# A nanobody on the aromatic surface of a CULT domain

The target, a CULT domain-containing protein from a Gammaproteobacteria bacterium, offers the binder a surface of strands and loops. The strands carry a largely hydrophobic patch of tryptophan, phenylalanine, tyrosine and leucine, with asparagine and histidine available for hydrogen bonds. The loops add further aromatic rings and several charged groups.

Target sequence: MADVLDKTTRETLDPKLKDLIEPSDRPRKGYLYCATCEHVIGHVADRIEVMGAHEHAMTNPYGVTHRFACYAEAPGVDVHGGPNAADTWFPGFSWRLAYCEGCGRHMGWVFERATDSFCGLIVSQIRTE

Starting nanobody (VHH) sequence: QVQLQESGGGLVQAGGSLRLSCAASGITFSGNSIAWYRQTPGKQRERIAIILSSGKIHYVDSVKGRFTISRDDAKNTMYLQMNSLIPEDTAVYYCNLLKEEGLDEREFWGRGTQVTVSS

Co-folded model of the target and the binder:
Amino acid sequence: MADVLDKTTRETLDPKLKDLIEPSDRPRKGYLYCATCEHVIGHVADRIEVMGAHEHAMTNPYGVTHRFACYAEAPGVDVHGGPNAADTWFPGFSWRLAYCEGCGRHMGWVFERATDSFCGLIVSQIRTE
Amino acid sequence: QVQLQESGGGLVQAGGSLRLSCAASGITFSGNSIAWYRQTPGKQRERIAIILSSGKIHYVDSVKGRFTISRDDAKNTMYLQMNSLIPEDTAVYYCNLLKEEGLDEREFWGRGTQVTVSS
Repeated sequence: MADVLDKTTRETLDPKLKDLIEPSDRPRKGYLYCATCEHVIGHVADRIEVMGAHEHAMTNPYGVTHRFACYAEAPGVDVHGGPNAADTWFPGFSWRLAYCEGCGRHMGWVFERATDSFCGLIVSQIRTE
Repeated sequence: QVQLQESGGGLVQAGGSLRLSCAASGITFSGNSIAWYRQTPGKQRERIAIILSSGKIHYVDSVKGRFTISRDDAKNTMYLQMNSLIPEDTAVYYCNLLKEEGLDEREFWGRGTQVTVSS
């Protein structure tokens, strides 16, 4: 689910898309920014619960624990690799690393399965207003 | 045990060409992001060319049109063809592999090979 253009005109565009393509208003409430380069990553309106929580702290096979928040989509990230099911934290979901489109910093993951997908954004890599 | 080994560096006159190679053991280039970096004394290491795990290729502006990154998966080897060399290309060149594993990034580096371009 990466469709950020469910509204087709500038006057009816999703507020987070409008701010991405037309930065007209100074107070931009609810947007998520890359903590490194300030690229717009997503919006709090897309925050969701997965497995009963918005935020998770999960430990990978190398002993690194990531704290991340779940979103239905994150238009400001990009993925480079194919889906990988190994070591997944969410049974039934494959993962891809997600990177900031502005600077390439690792921002989290896209988790996907046949029926749906979501994004996990590392909380220390994002900044809110 | 993962090792990346660069070769093909050396002294070359301005306007000349070099082809760098990086052979990998203990890990494959196929399916991973692979890159060339360079570093001059006193400066931070700069990524100059990358093949992303998707297959997309990017170059920094200073080498576009002159350098070509490629790989030969059968030989597990990455290359950097460097044409129209200028003295500003003088640097240590490093092979880099980024593997997406364990829900994280893992980087592997070669030891570097010196390229010196004389005017």

The nanobody meets this surface through its CDR2 and CDR3 binding loops. Numbering runs sequentially along each chain and follows no antibody scheme. All structures and binding effects described here are computed predictions, not laboratory measurements. Each mutant is made from, and compared with, the best design so far, called the reference.

## Leu103Phe

Binder Leu103, in CDR3, nestles among target Asp87, Trp89, Trp95, Trp109 and Phe111, and its backbone hydrogen-bonds to Trp109. With phenylalanine in its place, predicted affinity decreases sharply. The mutant has no reliable modelled pose, so its contacts are unknown. One possibility is that a rigid ring fits poorly into a space that accepts a branched side chain.

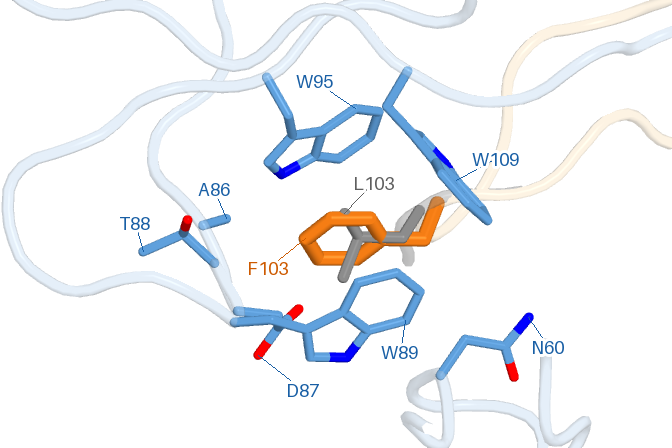
Leu103Phe, with the old side chain in gray, the new one in orange, and target residues including Trp89, Trp95 and Trp109 in blue. Throughout, dashed lines are the polar contacts of just the one model drawn; a bond that most other predictions lack is treated as absent in the text.

## Leu103Ala

This edit trims the same leucine, lodged among the target's tryptophans, to a methyl group. It is predicted to weaken binding greatly. No dependable pose emerges, but alanine is probably too short to reach the rings that leucine touches.

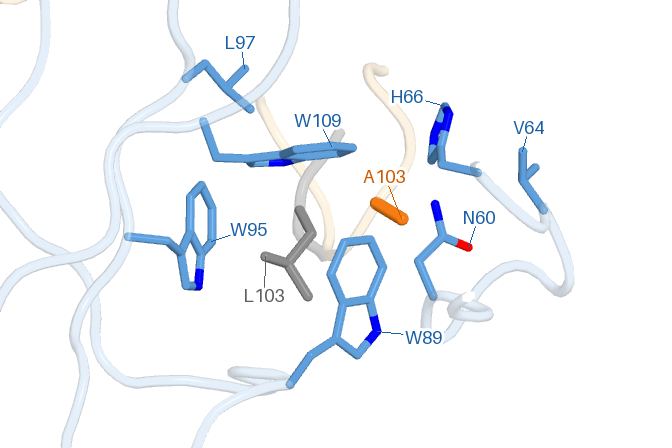
Leu103Ala laid onto the reference pose, with target Trp89, Trp95, Leu97 and Trp109.

## Asp104Leu

Binder Asp104, which hydrogen-bonds to target Asn60 and His66, is exchanged for leucine. A large decrease in predicted affinity follows, and the binder's placement becomes uncertain. Leucine branches much as aspartate does but has no side-chain oxygens, so it would likely leave these polar partners unsatisfied.

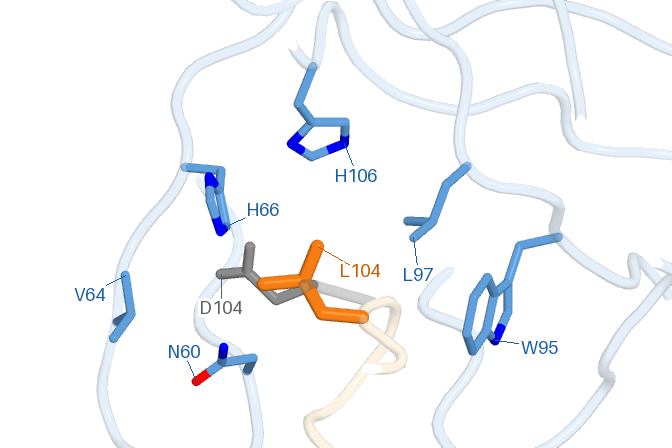
Asp104Leu with target Asn60, Val64 and His66.

## Glu100Gln

In CDR3, Glu100 lies against target Leu97 and hydrogen-bonds to Tyr99. Glutamine, which keeps the length and removes the charge, is predicted to weaken binding. It still touches Leu97, but Tyr99 now bonds to binder Glu105 instead. A neutral amide may be a poorer partner than a carboxylate for the tyrosine hydroxyl.

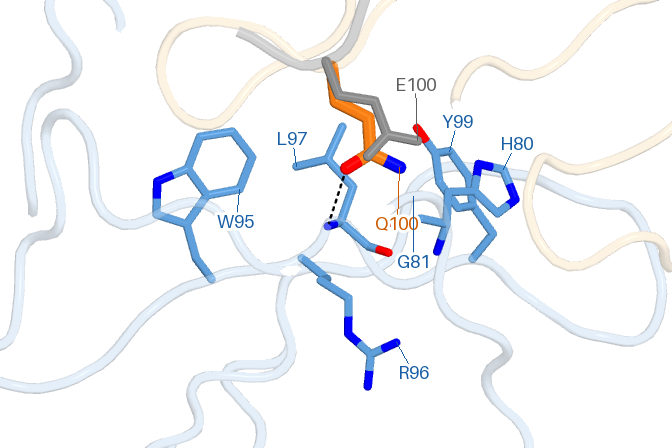
Glu100Gln with target His80, Leu97 and Tyr99.

## Glu100Gly

Glycine removes the binder side chain that meets target Leu97 and Tyr99. Predicted affinity is essentially unchanged, and the starting design remains the reference.

Gly100 only grazes target His80, Asn84, Trp95 and Leu97. Binder Ser54 and Glu105 gain hydrogen bonds to target Asp78 and Tyr99, respectively, and binder Leu103 reaches target Thr88. Meanwhile, binder Leu52 and Ser54 lose their packing against target His80, as does binder Glu101 against target Tyr62. The gains and losses plausibly cancel.

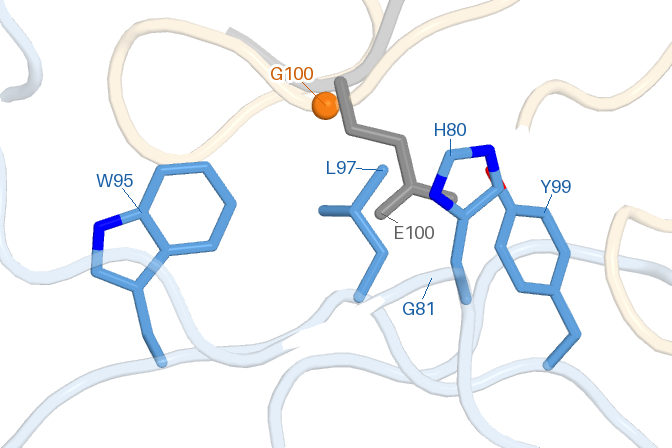
Glu100Gly with target His80, Trp95, Leu97 and Tyr99.

## Leu103Gln

Glutamine puts a polar amide where binder Leu103 meets the target's aromatic cluster. Predicted affinity decreases steeply, and the modelled complex is too uncertain to interpret. Burying an amide among these rings would probably cost it its hydration with little in return.

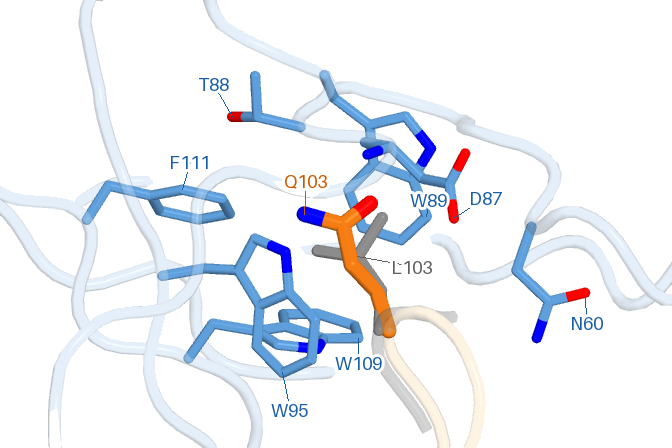
Leu103Gln with target Trp89, Trp95, Trp109 and Phe111.

## Leu103Tyr

Here a hydroxyl-bearing ring replaces binder Leu103 beside the target's tryptophans. The edit is predicted to weaken binding severely and yields no trustworthy pose. Together with the phenylalanine mutant, it suggests that an aromatic site need not welcome another ring, perhaps for lack of room.

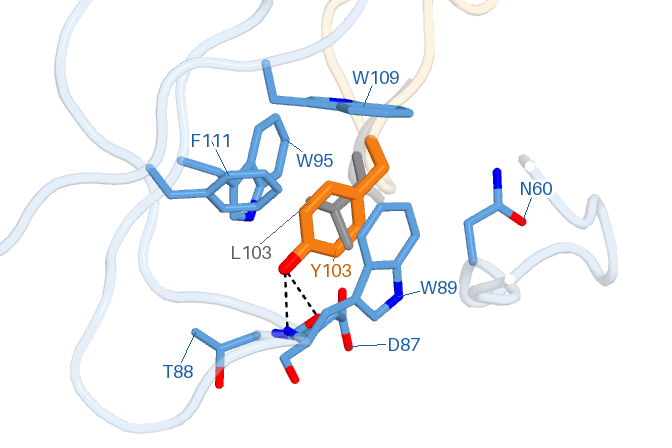
Leu103Tyr with target Asp87, Trp89, Trp95 and Trp109.

## Glu101Trp

Binder Glu101, in CDR3, rests on target Tyr62 and hydrogen-bonds to it. When it becomes tryptophan, predicted affinity decreases. The new contacts cannot be assigned with confidence, though a bulky indole may be unable to reproduce the carboxylate's hydrogen bond.

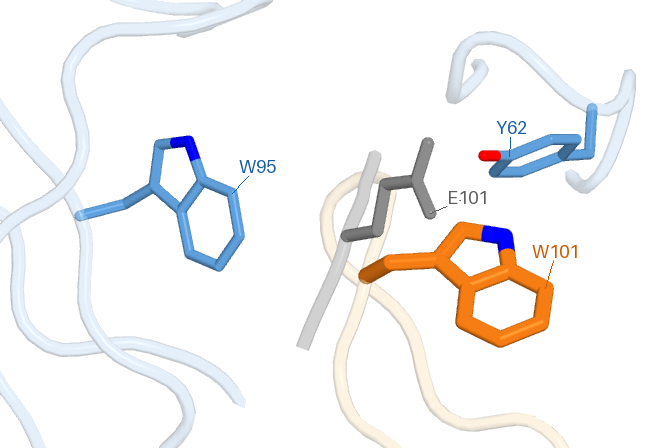
Glu101Trp with target Tyr62 and Trp95.

## Glu107His

Histidine replaces Glu107, a CDR3 residue with no persistent target contact. Predicted affinity increases, and this mutant becomes the reference.

His107 makes no lasting contact either. Elsewhere, binder framework residue Arg47 gains a hydrogen bond to the backbone of target Gly104 and leans on target Arg105, despite their like charges. Removing a negative charge may free Arg47 or shift the loop, but contacts at the edited position do not explain the result.

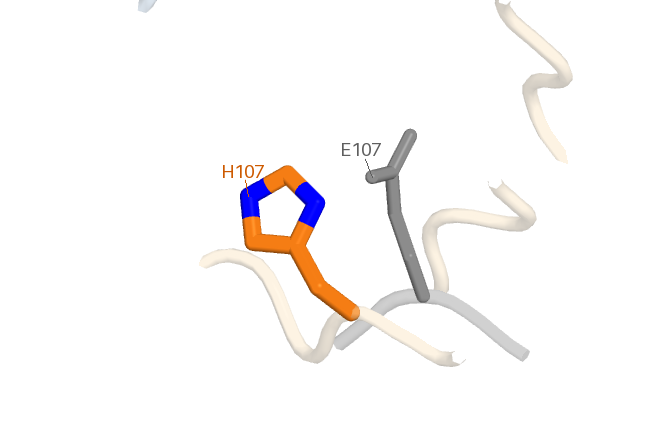
Glu107His, with no target residue close enough to be drawn.

## Glu100Asp

In the new reference, binder Glu100 touches target Leu97 and Tyr99 and hydrogen-bonds to the latter. Shortening it to aspartate is predicted to strengthen binding, and the edit is carried forward alongside Glu107His.

Asp100 keeps the Leu97 contact and the hydrogen bond, while binder Glu105 takes over the packing against Tyr99. The backbone of binder Gly102 also gains a hydrogen bond to target Asn60. The shorter acid may let the loop settle more comfortably without giving up its carboxylate.

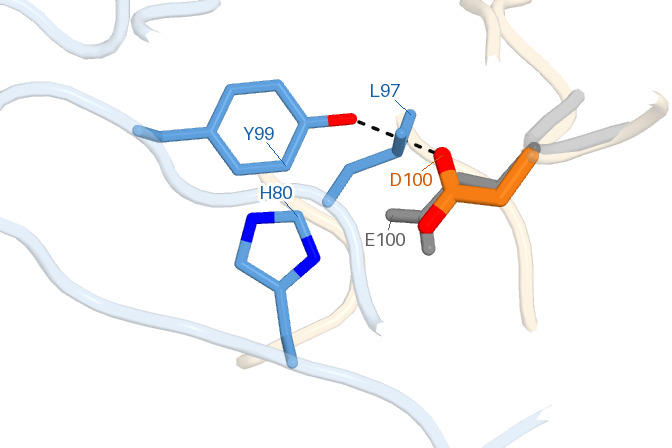
Glu100Asp with target His80, Leu97 and Tyr99.

## Leu103Pro

Binder Leu103 now lies against target Asp87, Trp89, Trp95 and Phe111, with its backbone still bonded to Trp109. Substituting proline greatly decreases predicted affinity and leaves the pose unresolved. Proline has less reach than leucine, and its ring may also distort the backbone.

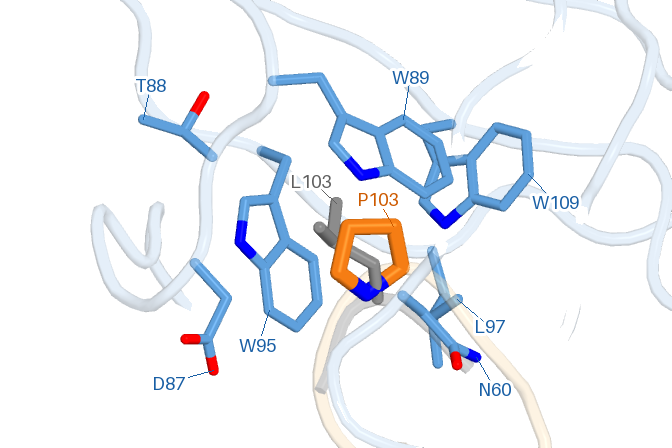
Leu103Pro with target Trp89, Trp95 and Trp109.

## Leu103Gly

Glycine withdraws the entire side chain of binder Leu103 from the target's aromatic cluster. Binding is predicted to weaken drastically, and no well-defined arrangement results. As with alanine, lost hydrophobic contact is a likely cause, possibly compounded by a more flexible loop.

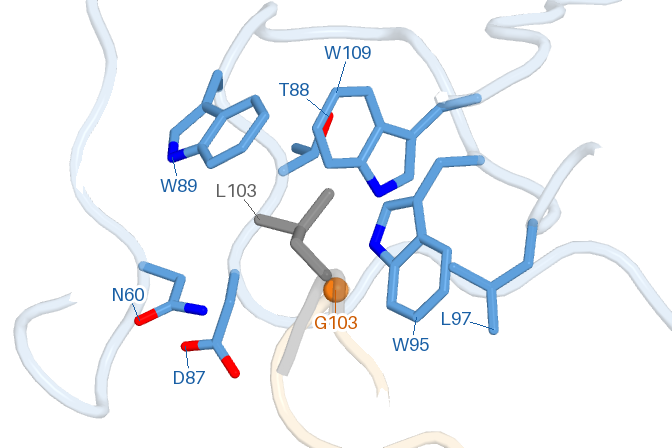
Leu103Gly with target Asp87, Trp89, Trp95 and Trp109.

## His58Phe

Binder His58, in CDR2, lies along target Gly102, Cys103 and Gly104 and hydrogen-bonds to the backbone of that Gly102. Changing it to phenylalanine increases predicted affinity, so the edit joins the reference.

Phe58 gives up the hydrogen bond but covers the same loop and extends to target Glu101. The bond between binder Gly102 and target Asn60 also disappears. Broader packing by a ring that sheds water more easily seems to outweigh these losses.

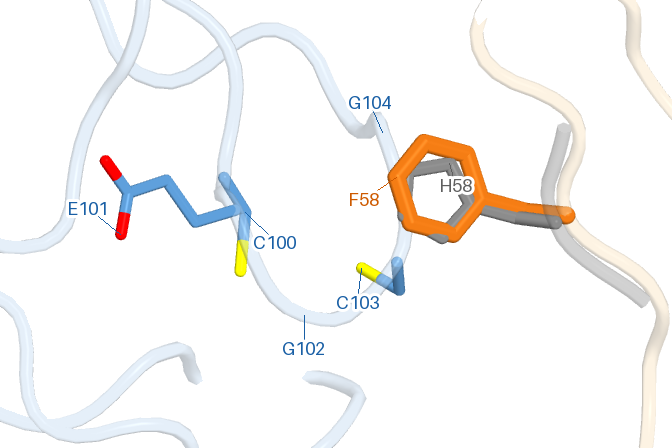
His58Phe with target Cys100, Glu101, Gly102, Cys103 and Gly104.

## Arg106Ser

Serine replaces CDR3 residue Arg106, which in the reference only brushes target Tyr62. The edit is predicted to weaken binding and is not kept. Ser106 touches Tyr62 just as lightly, but binder Leu103 and Glu105 lose their packing against target Phe111 and Tyr99, respectively. Arginine may therefore help hold the loop in shape.

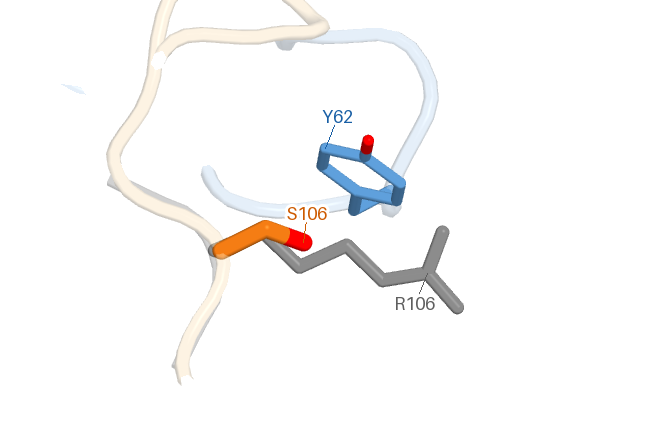
Arg106Ser with target Tyr62.

## Asp100His

Binder Asp100, resting on target Leu97 and hydrogen-bonded to Tyr99, becomes histidine. Predicted affinity decreases, and the reference stands.

His100 keeps both interactions and adds packing against Tyr99, which also gains a hydrogen bond from binder Glu105. The contacts thus do not account for the decrease. Since glutamine also fares poorly and glycine is tolerated, bulk without a negative charge may be the liability.

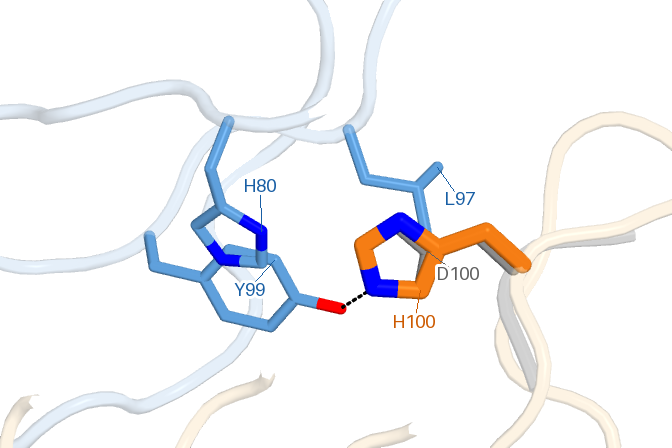
Asp100His with target His80, Leu97 and Tyr99.

## The design with His58Phe, Glu100Asp and Glu107His

The best design overall combines these edits, and its predicted affinity is far higher than that of the starting nanobody.

Final sequence: QVQLQESGGGLVQAGGSLRLSCAASGITFSGNSIAWYRQTPGKQRERIAIILSSGKIFYVDSVKGRFTISRDDAKNTMYLQMNSLIPEDTAVYYCNLLKDEGLDERHFWGRGTQVTVSS

Its interface is modelled with confidence. CDR3 occupies the aromatic cluster, while binder Phe58 and Arg47 cover the target loop from Glu101 to Arg105. In CDR2, Leu52 touches target Tyr99, Ser53 and Ser54 meet target His80, and Lys56 forms a salt bridge with target Asp78.

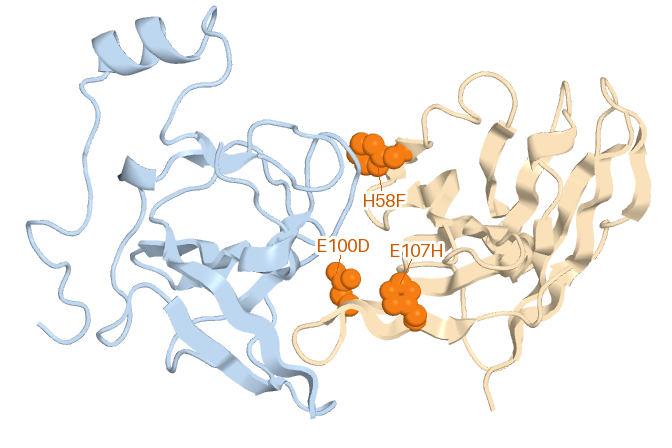
The whole final complex, with the target in pale blue, the binder in pale orange, and the side chains that differ from the start as orange spheres.

## What this target wants from a binder

The predictions favor a CDR3 anchored by leucine at binder position 103, among the target's tryptophans, and aspartate at 104, facing target Asn60 and His66. Around this anchor they favor a short acid at binder position 100 for target Tyr99, glutamate at 101 for target Tyr62, and phenylalanine at 58 against the target's glycine-containing loop. Binder Arg106 and His107 are also preferred, apparently for indirect reasons.

The edits to avoid most, by these predictions, are aromatic, polar, small or proline replacements for binder Leu103, and leucine in place of Asp104. Glutamine or histidine at binder position 100, tryptophan at 101 and serine at 106 carry lesser but clear predicted costs.